The target was a carbohydrate kinase PfkB domain-containing protein from Alteromonas.

Target sequence: MRVGFIGECMAELKKVDGLLQEGFAGDTFNSAVYLKRTFPALESYFISAIGSDPLSKEMLEFTRGESINTRFLYAHPDKHIGLYKIYTDACGERSFTYWRNDSAAKGLMSLLNESDTASLTAMDMVLFSGISLAVLNREDLNKFWRLLEAVDL

Starting binder sequence: KVILYLDKKYNKLYIYFKDNSFMILSTKKGIKKSSLKSLKKKYKEYSEILLVLFKIFAKTIKKILR

Modelled complex:
């Protein structure tokens, strides 16, 4: 069974015992990871965009290390992955600061080509979140609708 | 084929099936008995995967709301 996960994976920064730790997370990305661990026989695809920088390479390597197919994980020439930092207070309460306004994942629709869009019709299941239709320009909105139509067919 | 949309604003998982049927699951209120029955009977080949995804989203939303 082929499962496509459309969304954004961000770098996550947090302090643990006074030391800064780096990880990768996102709503659809976390779903891809946990679902693949639960059902190892799934053919899982993360459908997104990253940058071409060393941090994006780390994220690519992490994704492949989870046995998630990266065929549709595009390298944006000029943009970077989103980033957030978790702050945990003395009571255990978490707060978040985000740097993602111009992240590579927001450019996914412009990086998709027609051949790959057609190949996504082979997905048995597609999950998306974190993509807001209100922020898409007309061209990207049309590309997104064509993607959903191709998957539905 | 199945299309899934997670709506974190309204705490809902929208599930669209190829037969033009759909299901809406509340991650806040939990899965209704009728929805669980329908998923296990009508959509059996997807049921285990969809239930795991629902649990992942429900746990994530509860963690954020806490």

All structures and binding changes described here were predicted by computation, not measured.

## Trial 1: Positions 4, 6 and 18

The predicted effect of L4F, L6I and K18R on affinity was strongly detrimental. In the starting template, L4 and L6 paired the binder's first strand with the backbone of target V126 and F128, while K18, in a loop, hydrogen-bonded to target L153. The variant could not be placed reliably on the target, and no single edit could be blamed from this trial.

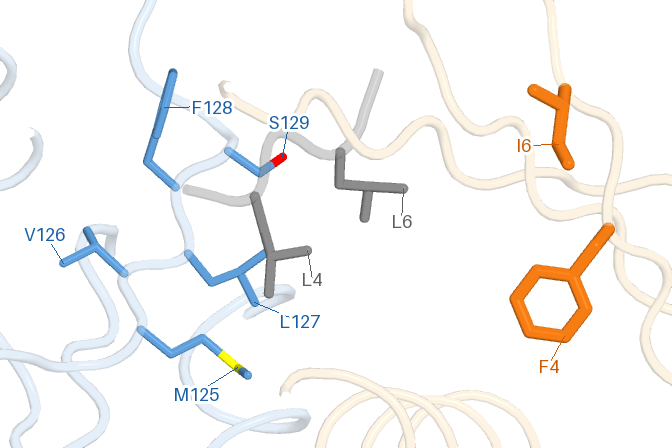
L4F and L6I are overlaid on the earlier pose beside target M125 to S129, with old side chains gray, new ones orange and target residues blue. Throughout, dashed lines are the polar contacts of just the one model drawn; the text goes by what most predictions agree on, which may be fewer bonds.

## Trial 2: Positions 43, 50 and 66

The likely effect of Y43F, L50I and R66N was weaker predicted binding. Position 50, in the binder's second helix, lay against target M125 with either side chain. Loop position 43 made no lasting contact, and terminal R66 gave up only a glancing touch on target E93. These contacts did not explain the decline.

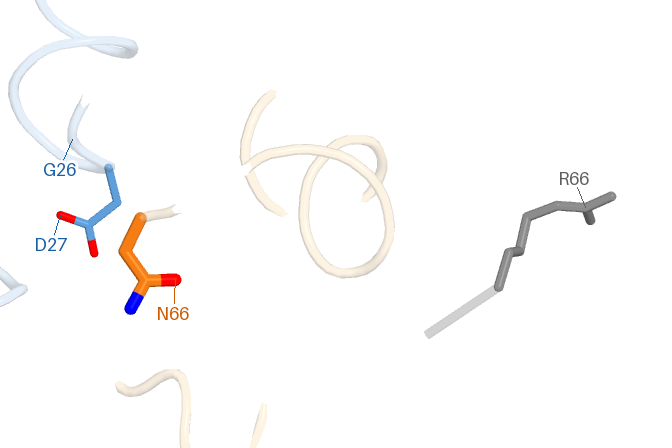
R66N is shown near target G26 and D27, with the old binder laid onto the new pose.

## Trial 3: Positions 3, 6 and 66

For this binder, I3M, L6Y and R66E were predicted to hinder binding severely. On the first strand, I3 had rested against target F128, V151 and D152, and L6 had hydrogen-bonded through its backbone to target F128 and S129. No dependable complex emerged. Longer or bulkier side chains may have disturbed the strand pairing, but the edits were not separated.

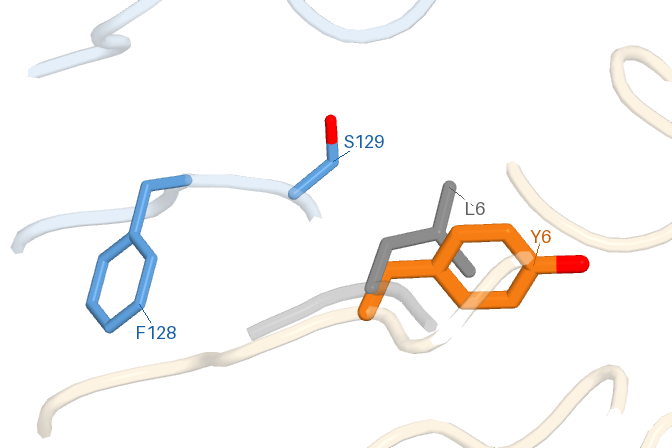
L6Y is shown with target F128 and S129.

## Trial 4: Position 53

L53R fell far short of the template in predicted binding. L53, in the second helix, had met target L35, and with arginine there the binder had no convincing placement. The likely cause was a long, charged side chain entering a hydrophobic part of the interface.

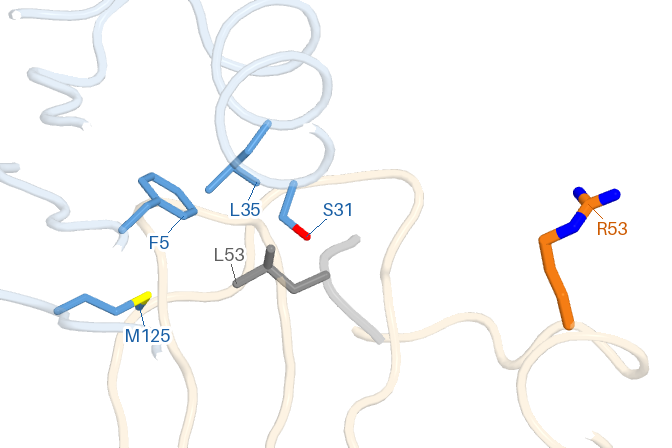
L53R is overlaid on the earlier pose among target F5, S31, L35 and M125.

## Trial 5: Position 4

The computed effect of L4I on affinity was beneficial, and the variant became the template. I4 kept leucine's backbone bonds to target V126 and F128 and its packing with target M125 and L127. The helix contacts shifted: binder L53 moved from target L35 to L127, binder I56 picked up L35, and binder F57 left L127. Binder K8 also stopped packing against target D27. Isoleucine's β-branched shape favors strands, and may also have let the helix settle better alongside.

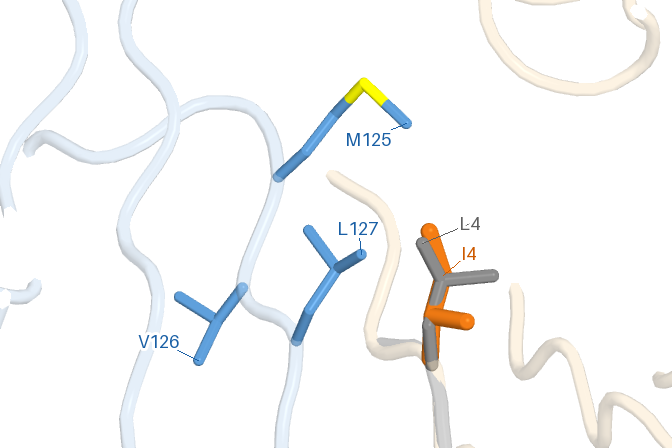
L4I is shown with target M125, V126 and L127.

## Trial 6: Positions 2, 65 and 66

V2K, L65V and R66T were expected to make binding much weaker. The binder adopted a different pose. V2 had paired with the backbone of target D124 and V126, whereas K2 only grazed target E149. The two tail positions lost contacts that were already faint, so disruption of the first strand was the more plausible cause, though unproven.

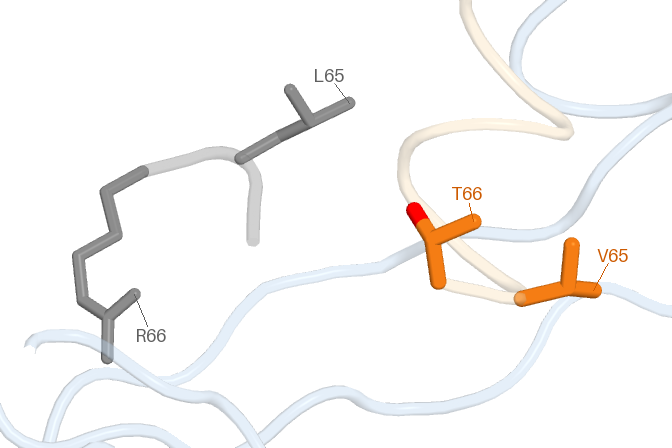
R66T and L65V are shown with the old binder laid onto the new pose.

## Trial 7: Position 4

In this binder, I4F was predicted to hinder binding greatly. I4 had sat against target M125 and L127 in the middle of the paired strand, and the variant yielded no trustworthy pose. An aromatic ring was probably too large for that space, which could also account for trial 1.

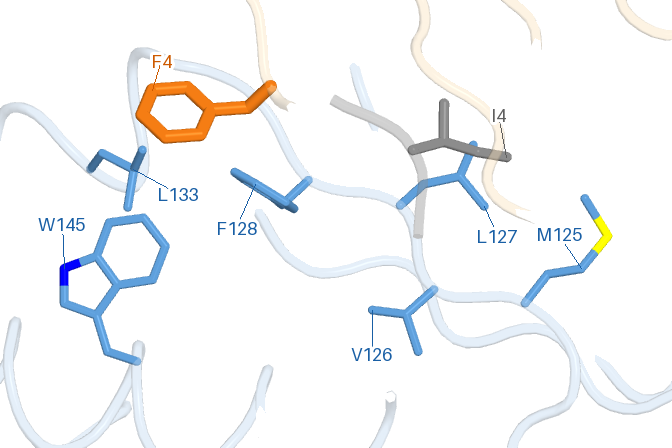
I4F is overlaid on the earlier pose near target M125 to F128, L133 and W145.

## Trial 8: Position 48

E48F underperformed the template by a wide margin in the predictions. E48, early in the second helix, had leaned on target F39. Although two phenylalanines can pack well together, this variant could not be positioned with confidence. The site may prefer a polar or acidic residue, but the contacts did not show why.

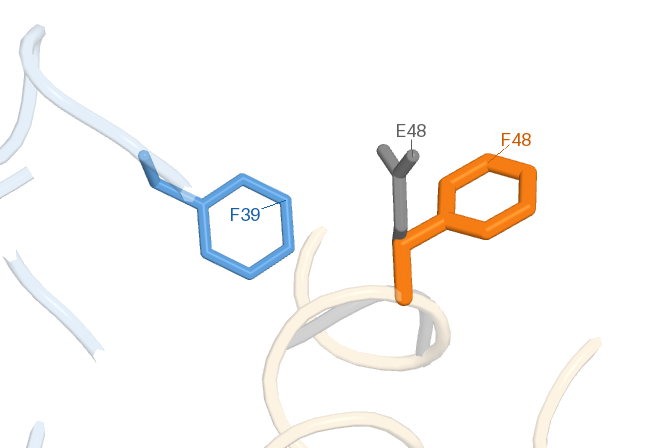
E48F is shown beside target F39.

## Trial 9: Positions 13, 48 and 60

The modelled effect of L13M, E48D and T60Q on affinity was favorable, and all three entered the template. D48 kept the contact with target F39 using a shorter acidic side chain. Neither position 13, in the second strand, nor position 60, in the second helix, touched the target consistently before or after. Elsewhere, binder I56 gained target S31 and binder I64 gained target F29, although binder K63 approached the like charge of target K14. The added packing may have helped, but no one edit could be credited.

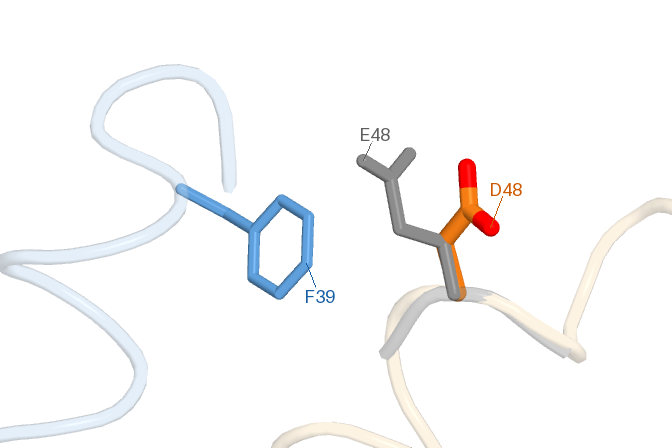
E48D is shown beside target F39.

## Trial 10: Position 4

I4V was expected to leave binding about as strong as before, and the template kept I4. Valine preserved the backbone bonds to target V126 and F128 and the contact with target L127, and also touched target M125. This suggested that either β-branched hydrophobic residue suited the site.

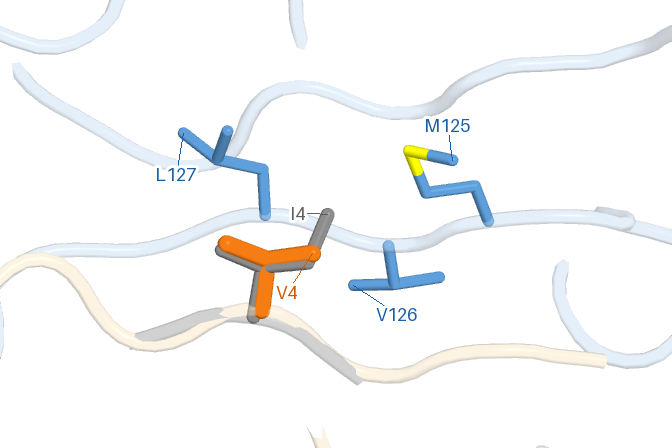
I4V is shown with target M125, V126 and L127.

## Trial 11: Positions 5, 8 and 63

For this binder, Y5K, K8F and K63A were computed to be roughly neutral, and were not kept. On the strand, K5 still lay against target F128 but lost S129. In the following loop, F8 exchanged a salt bridge to target D27 for packing with target D27 and I131. A63 shed both a like-charge approach to target K14 and a backbone bond to target Y34. Gains and losses may have cancelled.

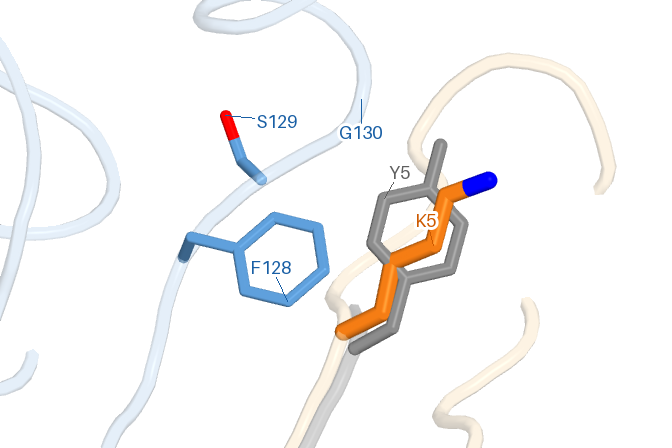
Y5K is shown with target F128, S129 and G130.

## Trial 12: Positions 4, 52 and 63

The set I4T, V52Y and K63Y trailed the template in predicted binding. T4 retained the strand contacts but put a hydroxyl near hydrophobic target L127. In the helix, Y52 kept valine's contacts with target L35, T38 and F39, adding target Y34 and a hydrogen bond to T38. Y63 only brushed the target. Binder I49 and I56 both lost target L35, so the larger residue at 52 may have displaced its neighbors, though polarity at 4 was also a candidate.

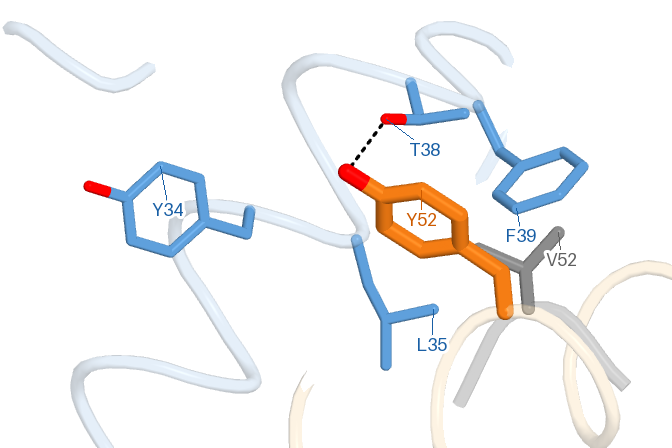
V52Y is shown with target Y34, L35, T38 and F39.

## Trial 13: Positions 8, 49 and 65

Little effect on affinity was expected from K8F, I49V and L65N, and the template stood. F8 replaced the salt bridge with packing against target D27 and S129. The smaller V49, in the helix, held target L35, F39 and M125 but no longer reached M1. In the tail, N65 lost backbone bonds to target Y34 and R37, while binder Q60 gained a hydrogen bond to target S31, possibly in compensation.

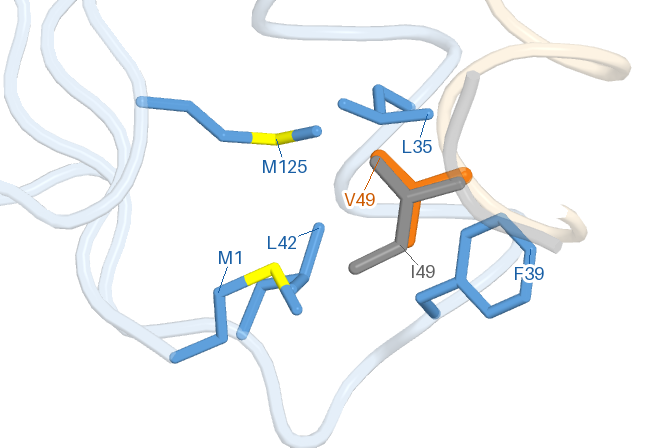
I49V is shown among target M1, L35, F39, L42 and M125.

## Trial 14: Position 53

The likely result of L53N was far weaker binding, according to the model. L53 had been seated against target L127, and the asparagine variant found no reliable pose. Together with L53R, this suggested that the site needed a hydrophobic side chain, since even a small, uncharged polar one was poorly tolerated.

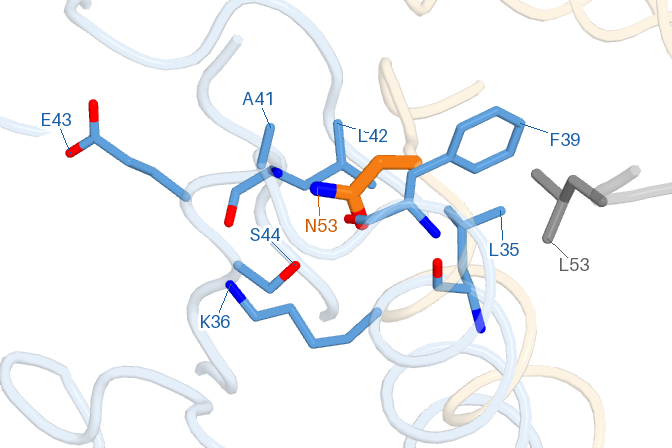
L53N is overlaid on the earlier pose, with target residues including L35, K36, F39 and L42.

## Trial 15: Positions 48, 56 and 66

In this binder, D48E, I56K and R66Q were predicted to hinder binding. E48 still met target F39, and Q66 lost only a marginal contact. In the helix, K56 stayed against target S31 and Y34 but lost L35, and binder I61 let go of target N30 and Y34. A charge on this largely hydrophobic face was a plausible cost, although undoing E48D may have contributed.

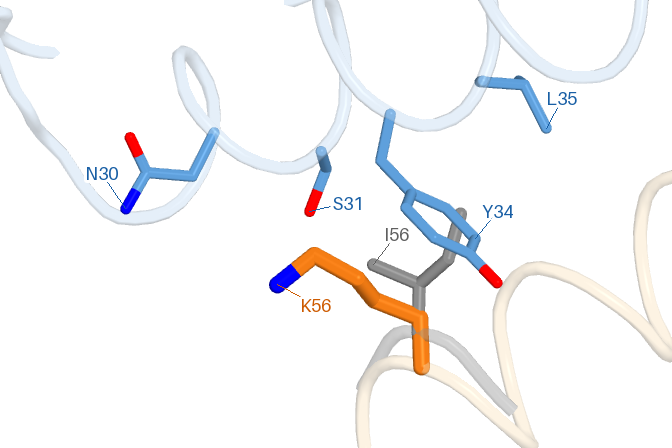
I56K is shown with target N30, S31, Y34 and L35.

## Trial 16: Positions 45, 63 and 65

E45I, K63L and L65A together underperformed the template in computed binding. Position 45 skimmed target M1 either way. L63 removed the like-charge pairing with target K14 and packed against target F29, N30, V33, Y34 and F62, but binder I64 lost F29, N30 and V33. A65 traded backbone bonds to target Y34 and R37 for contact with target G23, and binder K62 came near the like charge of target R94. The new leucine seemed mostly to take over its neighbor's site.

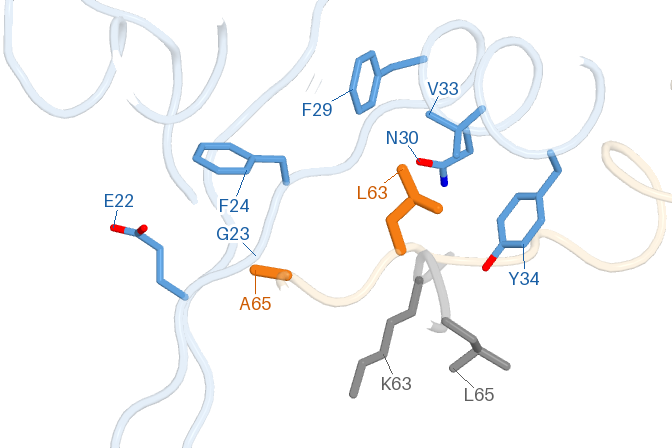
K63L and L65A are shown with target residues including G23, F29, N30, V33 and Y34.

## Trial 17: Positions 49, 61 and 64

No clear effect on affinity was predicted for I49M, I61M and I64E, and they were not carried forward. M49 kept target M1, L35 and F39, and reached target L42 in place of M125. M61 and E64 lost all steady contact, including that with target N30 and Y34. Either the binder's C-terminal contacts mattered little, or new packing by binder V2 and I4 against target M125 helped offset their loss.

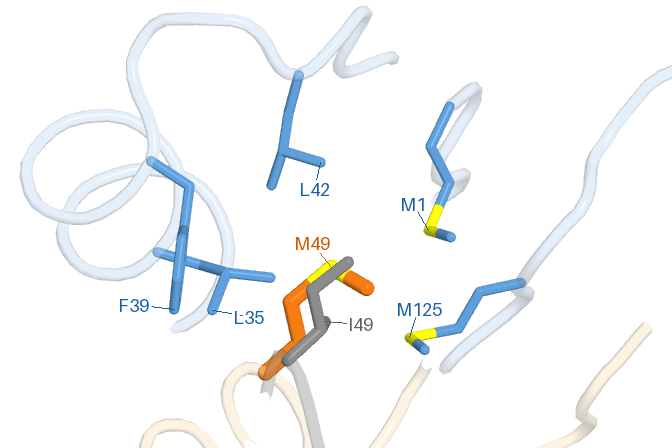
I49M is shown among target M1, L35, F39, L42 and M125.

## Trial 18: Positions 8, 25 and 49

The expected effect of K8F, L25F and I49V was stronger binding, and the variant became the template. F8 again swapped its salt bridge for packing with target D27 and S129, and V49 kept target L35, F39 and M125 while releasing M1. Binder Q60 gained hydrogen bonds to target S31 and the backbone of target D27. Position 25, in the third strand, stayed off the interface.

K8F and I49V had also appeared in the neutral trial 13, so the difference lay in adding L25F, retaining L65, or both. F25 may have steadied the binder's own fold, but the contacts did not establish that.

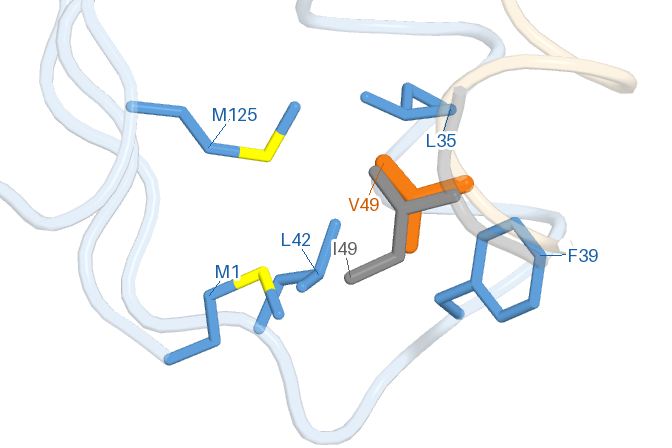
I49V is shown with target M1, L35, F39, L42 and M125.

## What the predictions favored

The best design came from trial 18 and carried L4I, K8F, L13M, L25F, E48D, I49V and T60Q. It was predicted to bind far better than the starting design, with a confidently modelled interface.

Final binder sequence: KVIIYLDFKYNKMYIYFKDNSFMIFSTKKGIKKSSLKSLKKKYKEYSDVLLVLFKIFAKQIKKILR

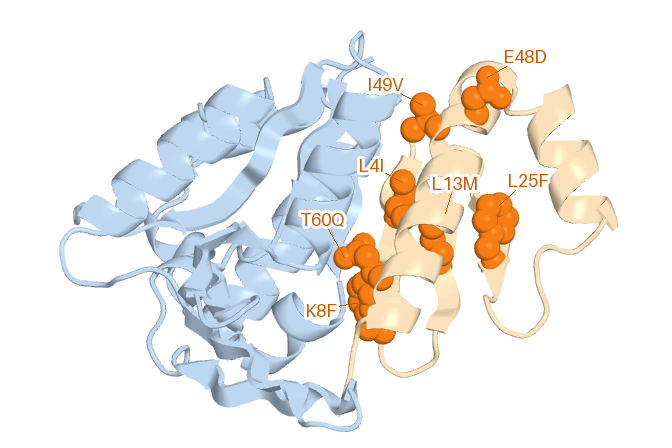
The whole final complex is shown with the target pale blue, the binder pale orange and side chains that differ from the start as orange spheres.

The predictions favored a binder strand whose positions 2, 4 and 6 paired with the target backbone from D124 to G130. Position 4 did best with isoleucine or valine against target L127. Phenylalanine there was strongly disfavored, while lysine at 2, threonine at 4 and isoleucine or tyrosine at 6 appeared only in combinations that lost ground.

They also favored a hydrophobic helix face, formed by binder Y46, V49, L50, V52, L53 and I56, over target M1, Y34, L35, F39, M125 and L127. Leucine at 53 was far better than arginine or asparagine, whereas position 49 accommodated isoleucine, valine or methionine. Tyrosine at 52 and lysine at 56 were suspect, though never tested alone. Position 48, beside target F39, worked with an acidic residue and not with phenylalanine.

Near target D27, the best design used phenylalanine at 8 and a hydrogen-bonding glutamine at 60, neither with an isolated benefit. Contacts beyond binder position 60 came and went without consistently tracking the outcome. Above all, the predictions favored keeping the strand paired and the neighboring helix face nonpolar.